Replacing residues in a minibinder against an HK97 gp10 family phage protein

The target was an HK97 gp10 family phage protein from unclassified Caudoviricetes, possibly a single domain of it.

Target sequence: MAKFETSGLDKMMATLQDVDVLDEATIKEMMDAAGEILVAEIKKRVAQSGFATEDYVKSIKATKIKRNKYDEPYIQVTSVGKNKHGVRRATVLFVLNYGRRPEYGKISGTYFWTKGSKAAESQVDKELEDILTKKLKERGLL

Starting binder sequence: MIKFYILVTFDFDPKEVFELSGSKENFYYLLDKFSKENGFKINPNMSSEELIEMFEEFQDEFDDF

Computed backbone of the complex, before any changes:
């Protein structure tokens, strides 16, 4: 299971710890924007994988905001549902991402999902930074 | 400090991965690649059944995140 965590904002947030600029509305905006960027980049990479039909591309979705057992908000970007053979689409994408070896040959995985997640990191970080910067300006703190 | 998470997840079925892999060697290969990306180890001496159970538990732990 691949994870993307946004704790990389710690430096900016540490600078602003005395000011409560991260209200629920701002966190929702940040998570929605991050989810949109991740979904778009992973869809692009799934489409480019050489296997994916439109069905698999359409299966890439961000969940609604959830709360973990520590009451911390999160979303998930994942592939949902089953294909026409009753197999989870996420399972097929998992196998294609890491590779299926022919019995006597090698076909390396293309890592389209892994690369999609990593490629989106800088875009997500920039968007989150832009959102936070906008909120600081609105409050006259920049 | 306010924490939030954006998780990119594969909601795969380990039994389906075993069936699609075609062999225990390729099943282990797929799971080993995933494990290394996620910062934990699997043991090459584990049976396919043990690996399936481990990854089913891993995904259940994710539901309890």
């Amino acid at each position: 299971m691949a994870k993307f965590e946004t704790s990389g904002l710690d430096k900016m947030m540490a600078t602003l710890q005395d000011v409560d600029v991260l209200d629920e509305a701002t966190i929702k905006e940040m998570m929605d924007a991050a989810g949109e960027i991740l979904v778009a980049e992973i869809k692009k990479r799934v489409a480019q994988s050489g296997f994916a039909t439109e069905d698999y591309v359409k299966s890439i979705k961000a969940t609604k905001i959830k709360r973990n057992k520590y009451d911390e908000p999160y979303i998930q970007v994942t592939s949902v549902g089953k294909n026409k053979h009753g197999v989870r689409r996420a399972t097929v994408l998992f196998v294609l991402n890491y590779g299926r070896r022919p019995e006597y040959g090698k076909i390396s995985g293309t890592y389209f999902w892994t690369k999609g997640s990593k490629a989106a990191e800088s875009q997500v970080d920039k968007e989150l930074e832009d959102i936070l910067t906008k909120k600081l300006k609105e409050r006259g703190l920049l | 400090m306010i924490k939030f998470y954006i998780l990119v997840t594969f909601d795969f079925d380990p039994k389906e991965v075993f069936e699609l892999s075609g062999s225990k060697e390729n099943f282990y290969y797929l799971l080993d690649k995933f494990s290394k990306e996620n910062g934990f180890k699997i043991n090459p001496n584990m049976s396919s059944e043990e690996l399936i159970e481990m990854f089913e538990e891993f995904q259940d732990e994710f539901d309890d995140f």

None of these binders was made or tested; all structures and binding effects are predictions.

Round 1 put p.Phe12Tyr on the binder, and predicted binding fell sharply against the reference, meaning the best design so far. In the loop after the binder's strand, Phe12 had rested on target Thr91 and Phe94. Tyrosine kept those contacts and made a backbone hydrogen bond to target Arg88, while binder Thr9 lost a hydrogen bond to target Thr78. The added hydroxyl may have been hard to accommodate, though the contacts did not explain so large a drop.

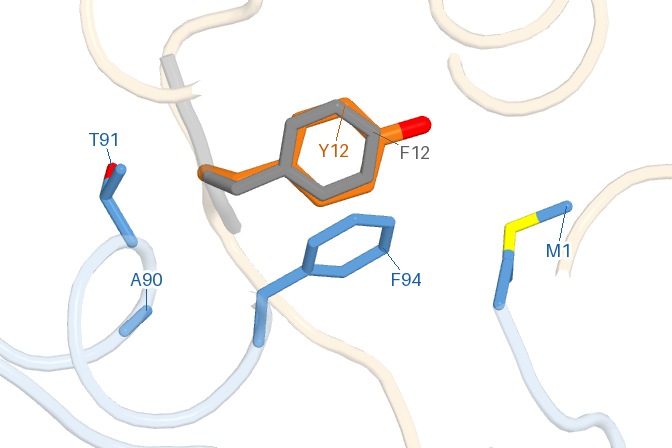
The p.Phe12Tyr site, with the old side chain in gray, the new one in orange, and target residues including Thr91 and Phe94 in blue. Throughout, dashed lines are the polar contacts of just the one model drawn; the text follows the consensus of the predictions, so the two can differ.

In round 2, p.Phe12Ile/p.Phe58Leu appeared detrimental to predicted binding. Isoleucine still reached target Thr91 and Phe94, and the Thr9 bond was lost again. In the binder's third helix, Leu58 gave up the contact phenylalanine had made with target Met1. Either smaller side chain could have been responsible.

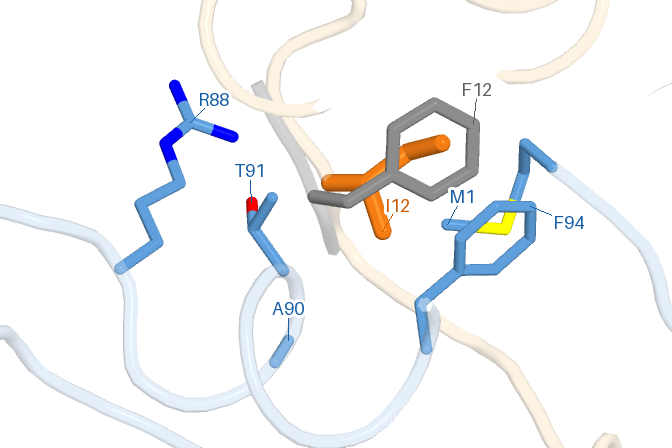
A close view of p.Phe12Ile with target Arg88, Ala90, Thr91 and Phe94.

Benchmarked against the reference, the p.Leu20Val/p.Phe65Ile variant of round 3 ranked far lower for predicted binding. Leu20, in the binder's first helix, had leaned on target Val95, which the shorter valine only grazed. The binder's terminal Phe65 had lain against target Asn68 and Tyr74 and paired backbones with Lys69, whereas isoleucine found no stable partner. Both sites loosened, so neither could be singled out.

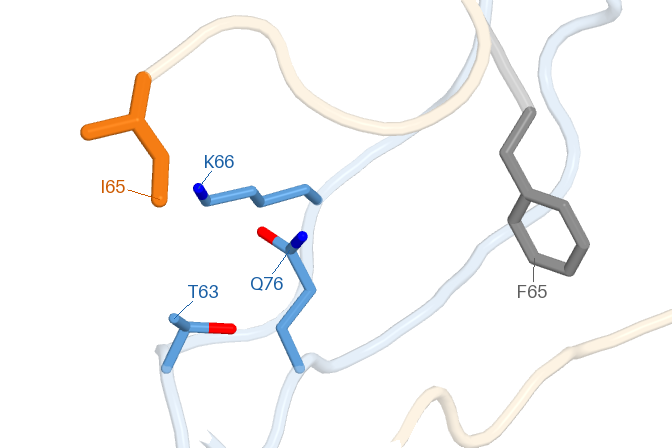
The p.Phe65Ile site with target Thr63, Lys66 and Gln76, the old binder overlaid on the new pose.

With p.Tyr5Lys on the binder in round 4, modelled binding went down. Tyr5 sat on the binder's strand, packing against target Glu5, Glu72 and Tyr74 and hydrogen bonding to Glu72. Lysine preserved the backbone pairing with target Pro73 and Ile75 and formed a salt bridge with Glu72, but lost the packing. An exposed charge pair was apparently a poor substitute for a broad aromatic face.

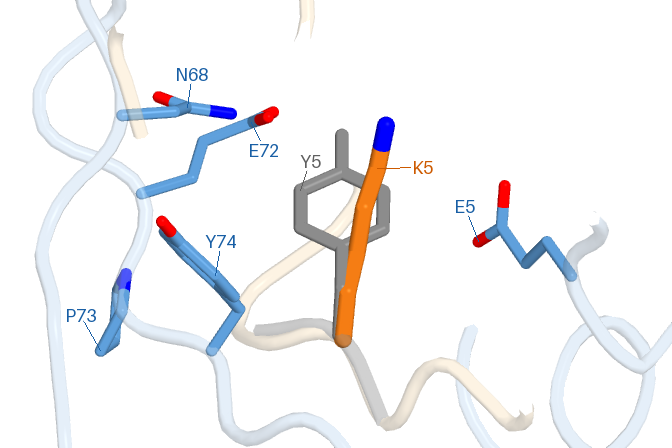
The p.Tyr5Lys replacement beside target Glu5, Glu72, Pro73 and Tyr74.

Round 5's p.Leu20Thr looked harmful to computed binding. The binder's backbone here formed a hydrogen bond to target Arg100, but the packing on target Val95 disappeared. Threonine is shorter and more polar than leucine, and probably could not cover that hydrophobic spot.

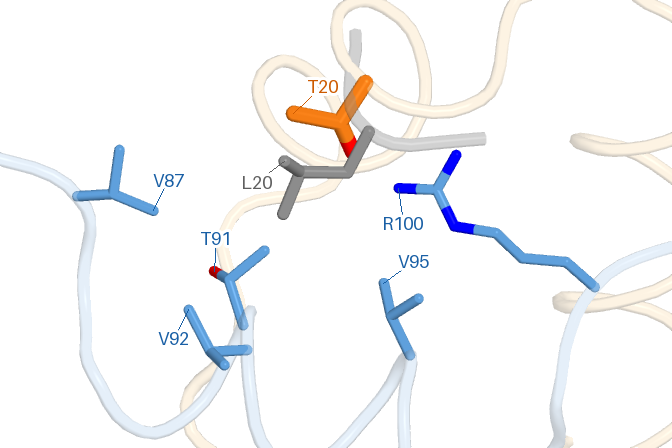
The p.Leu20Thr site with target Thr91, Val92, Val95 and Arg100.

Set against the reference, p.Glu37Ile ranked lower for predicted binding in round 6. From the binder's second helix, Glu37 had both touched and hydrogen bonded to target Tyr98 and Thr114. Isoleucine retained only the packing on Tyr98. Those target side chains carry hydroxyls, which likely favored a carboxylate able to accept their hydrogen bonds.

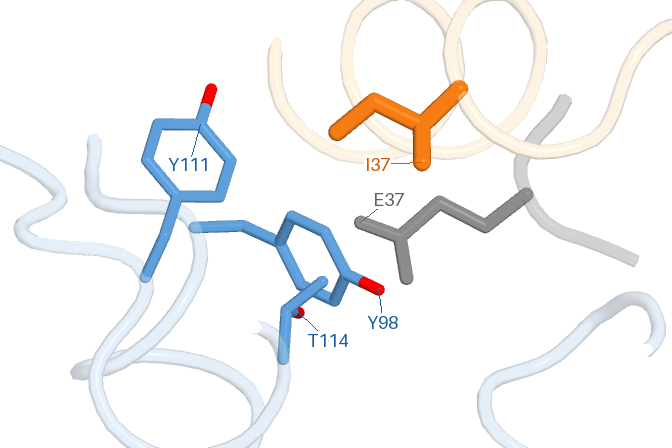
A close view of p.Glu37Ile with target Tyr98, Tyr111 and Thr114.

Round 7 placed p.Leu20Glu on the binder, and predicted binding dropped. Where leucine had settled on target Val95, glutamate merely brushed Val87, Thr91, Val95 and Arg100, forming no salt bridge with the arginine. As with threonine, a polar group seemed a poor match for this valine-rich surface.

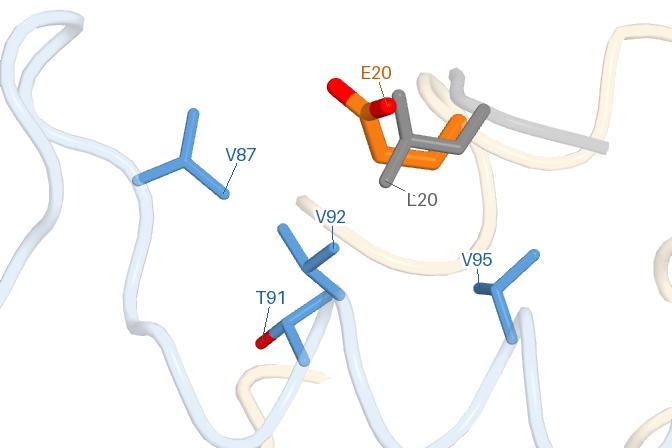
The p.Leu20Glu site with target Val87, Thr91, Val92 and Val95.

In round 8, p.Leu30Ile appeared beneficial to modelled binding. Leu30, in the binder's second helix, had contacted target Val95 and Tyr98; isoleucine contacted Phe94 and Val95 instead. Binder Lys33 also gained a hydrogen bond to the backbone of target Tyr98. Moving the branch nearer the main chain may have improved the fit against the target helix without sacrificing hydrophobicity. This design became the reference.

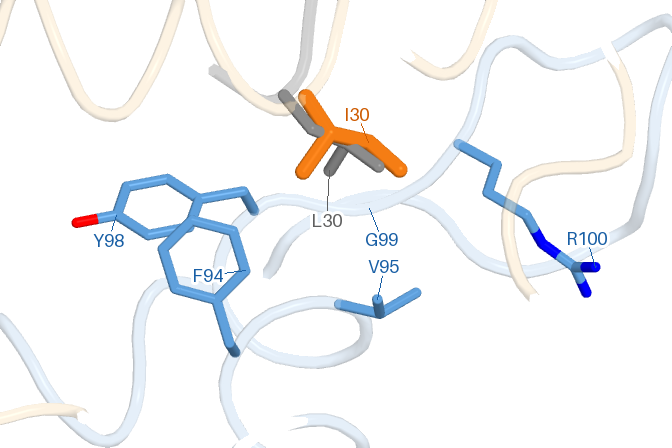
The p.Leu30Ile replacement beside target Phe94, Val95 and Tyr98.

Compared with that new reference, the p.Asp11Glu variant of round 9 ranked about equally for predicted binding. In the loop after the binder's strand, the longer acid traded aspartate's salt bridge with target Arg88 for a hydrogen bond to target Gln76, while the backbone bond to Arg88 survived. One polar contact plausibly offset the other, and Asp11 stayed.

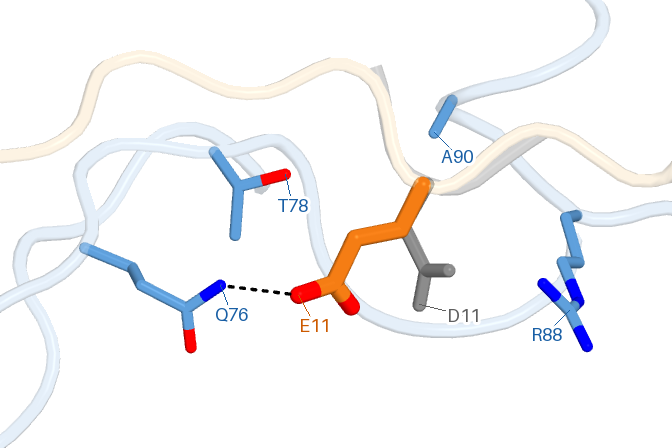
A close view of p.Asp11Glu with target Gln76, Thr78 and Arg88.

With p.Glu16Trp/p.Phe34Leu on the binder in round 10, computed binding was far down. Glu16, in the first helix, had nestled against target Val87, Arg88 and Thr91, hydrogen bonding to the Arg88 backbone and to Thr91. Phe34, in the second, had packed on target Met1, Phe94 and Tyr98. The variant could not be placed reliably on the target, so its contacts were unknown. Losing the carboxylate, adding a bulky indole or removing the phenyl ring could each have mattered.

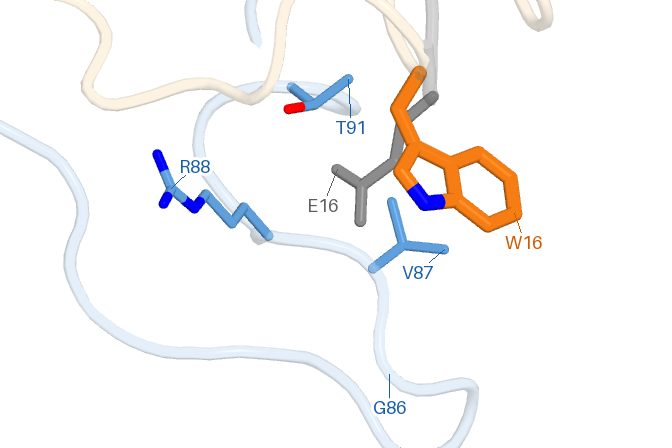
The p.Glu16Trp site with target Gly86, Val87, Arg88 and Thr91.

Round 11's p.Ile6Leu/p.Leu31Ile appeared severely detrimental to predicted binding. On the binder's strand, Leu6 met target Ala34 and Ile75 just as isoleucine had. In the second helix, Ile31 lost leucine's hold on target Phe94. That was the more visible change, but leucine also generally suits strands less well than isoleucine, and the effects were not separated.

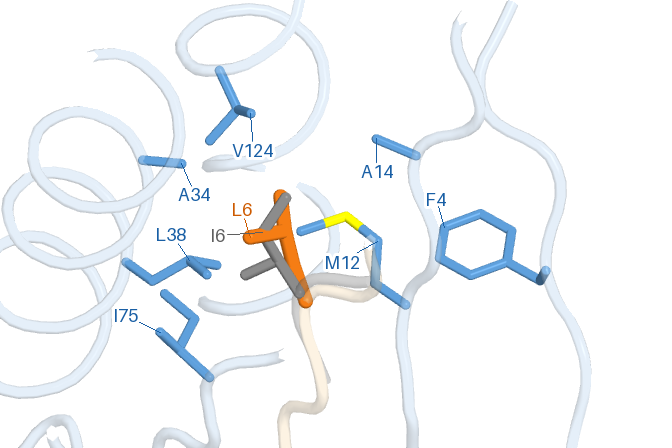
The p.Ile6Leu replacement among target Phe4, Ala34, Leu38 and Ile75.

Benchmarked against the reference, p.Phe4Met/p.Leu20Tyr ranked much lower for modelled binding in round 12. Just before the binder's strand, Phe4 had occupied a hydrophobic patch of target Leu9, Ile27, Met30, Met31 and Pro73; methionine reached all but Leu9. Tyr20 kept target Val95 but lost the Val92 contact and the backbone bond to Arg100 that leucine made in this reference. A less filled patch, an oversized tyrosine or both might explain the fall.

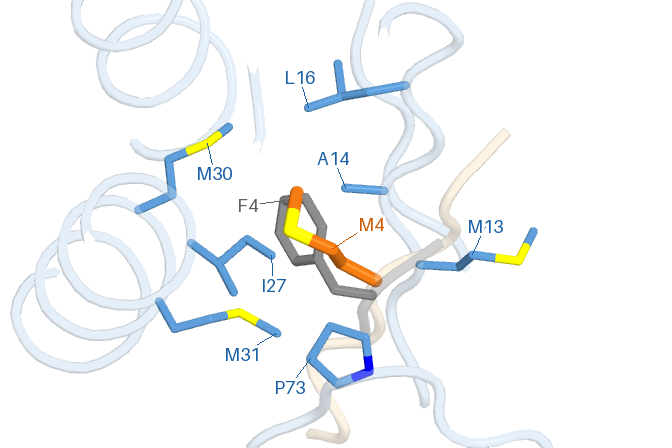
A close view of p.Phe4Met with target Ile27, Met30, Met31 and Pro73.

Round 13 put p.Phe10Met on the binder, and predicted binding rose. Just past the binder's strand, methionine touched the same target residues as phenylalanine: Leu93, Phe94, Asn97 and Trp113. Neighboring binder Asp11 even lost its salt bridge with target Arg88. The contacts alone did not explain the gain, though a flexible chain may have fitted this pocket more comfortably than a rigid ring. Met10 joined Ile30 in the reference.

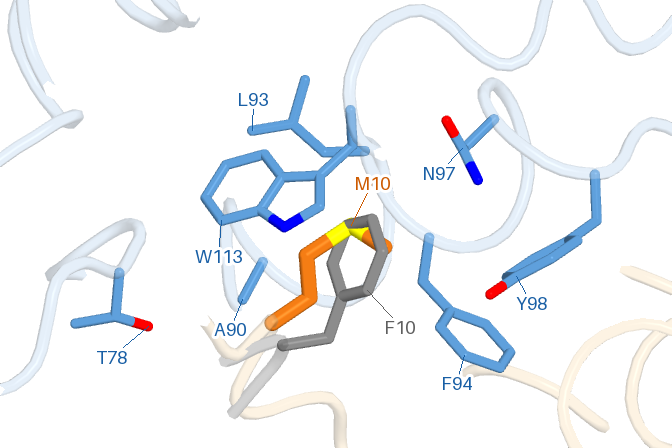
The p.Phe10Met replacement among target Leu93, Phe94, Asn97 and Trp113.

In round 14, p.Ile30Gln looked unfavorable for computed binding. Glutamine stayed on target Val95 and hydrogen bonded to the backbone of target Gly99, but let go of Phe94. Binder Met10 and Leu20 also lost contact with target Asn97 and Val92, respectively. The new bond apparently did not repay the lost hydrophobic packing, and Ile30 was retained.

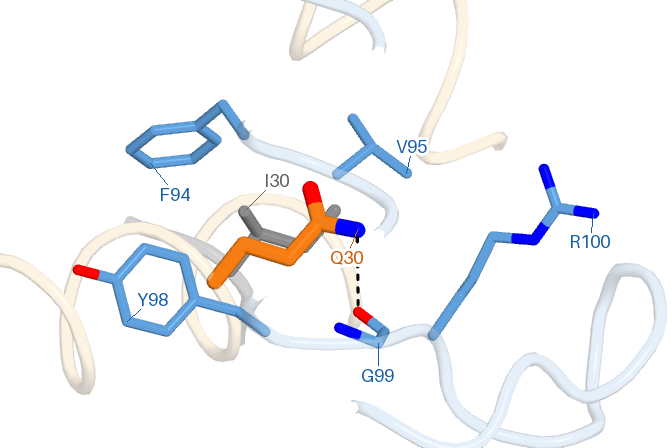
The p.Ile30Gln site with target Phe94, Val95 and Gly99.

Next to the reference, round 15's p.Met1Leu variant ranked about level for predicted binding. The binder's first residue had made no lasting target contact, and leucine only skimmed target Ala14 and Gln17. This end of the chain probably contributed little, and the replacement was not kept.

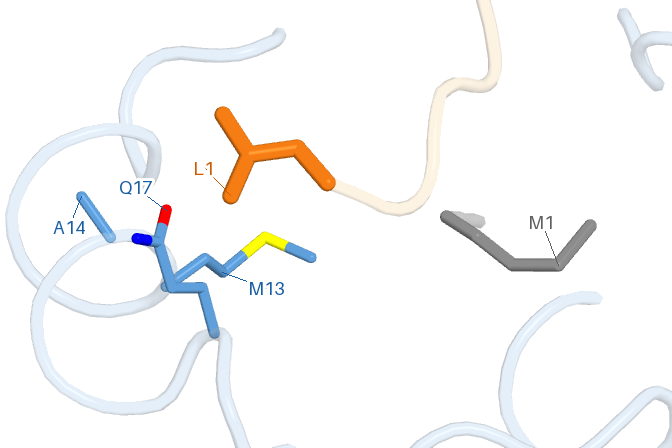
The p.Met1Leu site with target Met13, Ala14 and Gln17, the old binder overlaid on the new pose.

With p.Tyr5Trp on the binder in round 16, modelled binding was essentially flat. Tryptophan no longer packed on target Glu72 but maintained the hydrogen bond to it, the packing on target Tyr74 and the strand pairing. Taken with the earlier lysine result, this suggested that an aromatic face mattered more than the particular ring. Tyr5 remained.

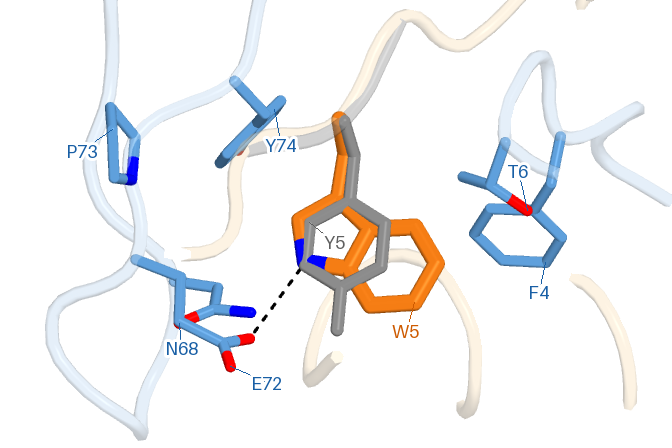
A close view of p.Tyr5Trp with target Glu72, Pro73 and Tyr74.

Round 17's p.Lys3Val appeared inconsequential for predicted binding. Near the binder's N-terminus, lysine had only glanced off target Thr6, Glu72 and Pro73. Valine picked up packing on target Met13, while binder Tyr5 lost its hydrogen bond to Glu72. These changes may have cancelled, and the reference stood.

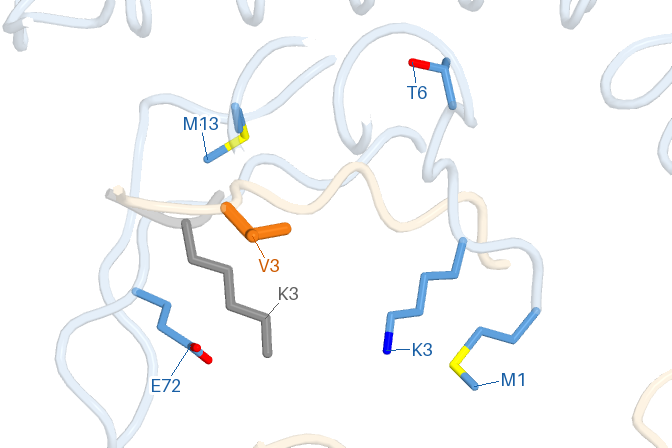
The p.Lys3Val site with target Thr6, Met13 and Glu72.

Benchmarked against the reference, the p.Asn26Ser/p.Lys33Arg variant of round 18 ranked higher for predicted binding. Both positions lay in the binder's second helix. Serine kept asparagine's hydrogen bond to the backbone of target Arg101, and its packing shifted from Arg100 to Arg101. Arginine preserved lysine's packing and hydrogen bond at target Tyr98, and added both kinds of contact with target Tyr111. Its flat guanidinium group is well suited to tyrosines, but neither replacement was tried alone, so the credit belonged to the pair. Both were carried forward.

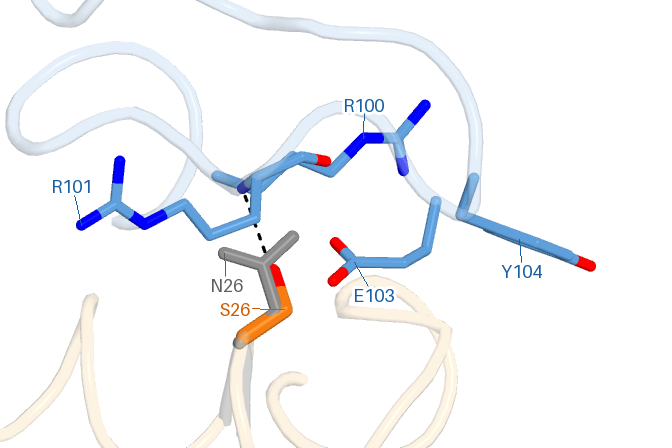
The p.Asn26Ser replacement beside target Arg100, Arg101, Glu103 and Tyr104.

That design was the best overall. It carried p.Phe10Met/p.Asn26Ser/p.Leu30Ile/p.Lys33Arg, had a confidently modelled interface, and ranked far above the starting binder for predicted binding.

Final binder sequence: MIKFYILVTMDFDPKEVFELSGSKESFYYILDRFSKENGFKINPNMSSEELIEMFEEFQDEFDDF

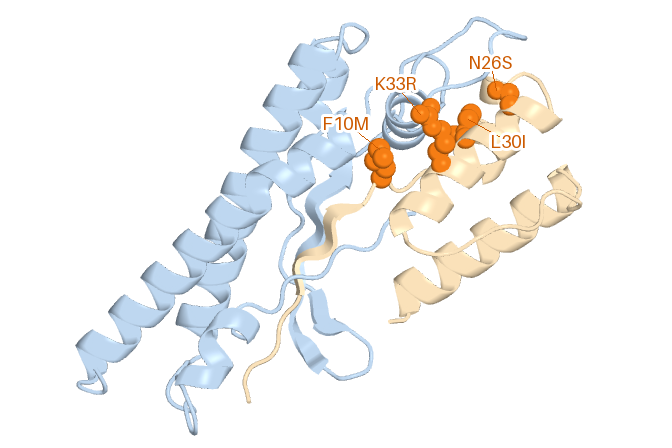
The whole final complex, with the target in pale blue, the binder in pale orange and the side chains that differ from the start as orange spheres.

The predictions favored a binder that paired its strand with target Pro73, Ile75 and Val77 and wrapped hydrophobic side chains around the target helix bearing Phe94, Val95 and Tyr98. On the binder, that meant an aromatic residue at 5, methionine at 10, phenylalanine at 12, leucine at 20 and isoleucine at 30. Polar side chains served around this core: Glu37 against target Tyr98 and Thr114, and the Ser26 and Arg33 pair reaching target Arg101 and Tyr111. Binder Phe4, Ile6, Glu16, Leu31, Phe34 and Phe65 also lined the interface and looked worth keeping, although they were changed only in paired replacements. Binder positions 1, 3 and 11 tolerated the alternatives tried.

The predictions argued against tyrosine at binder position 12, lysine at 5, threonine or glutamate at 20, glutamine at 30 and isoleucine at 37. Above all, they disfavored giving up close packing on this target in exchange for a new hydrogen bond or salt bridge.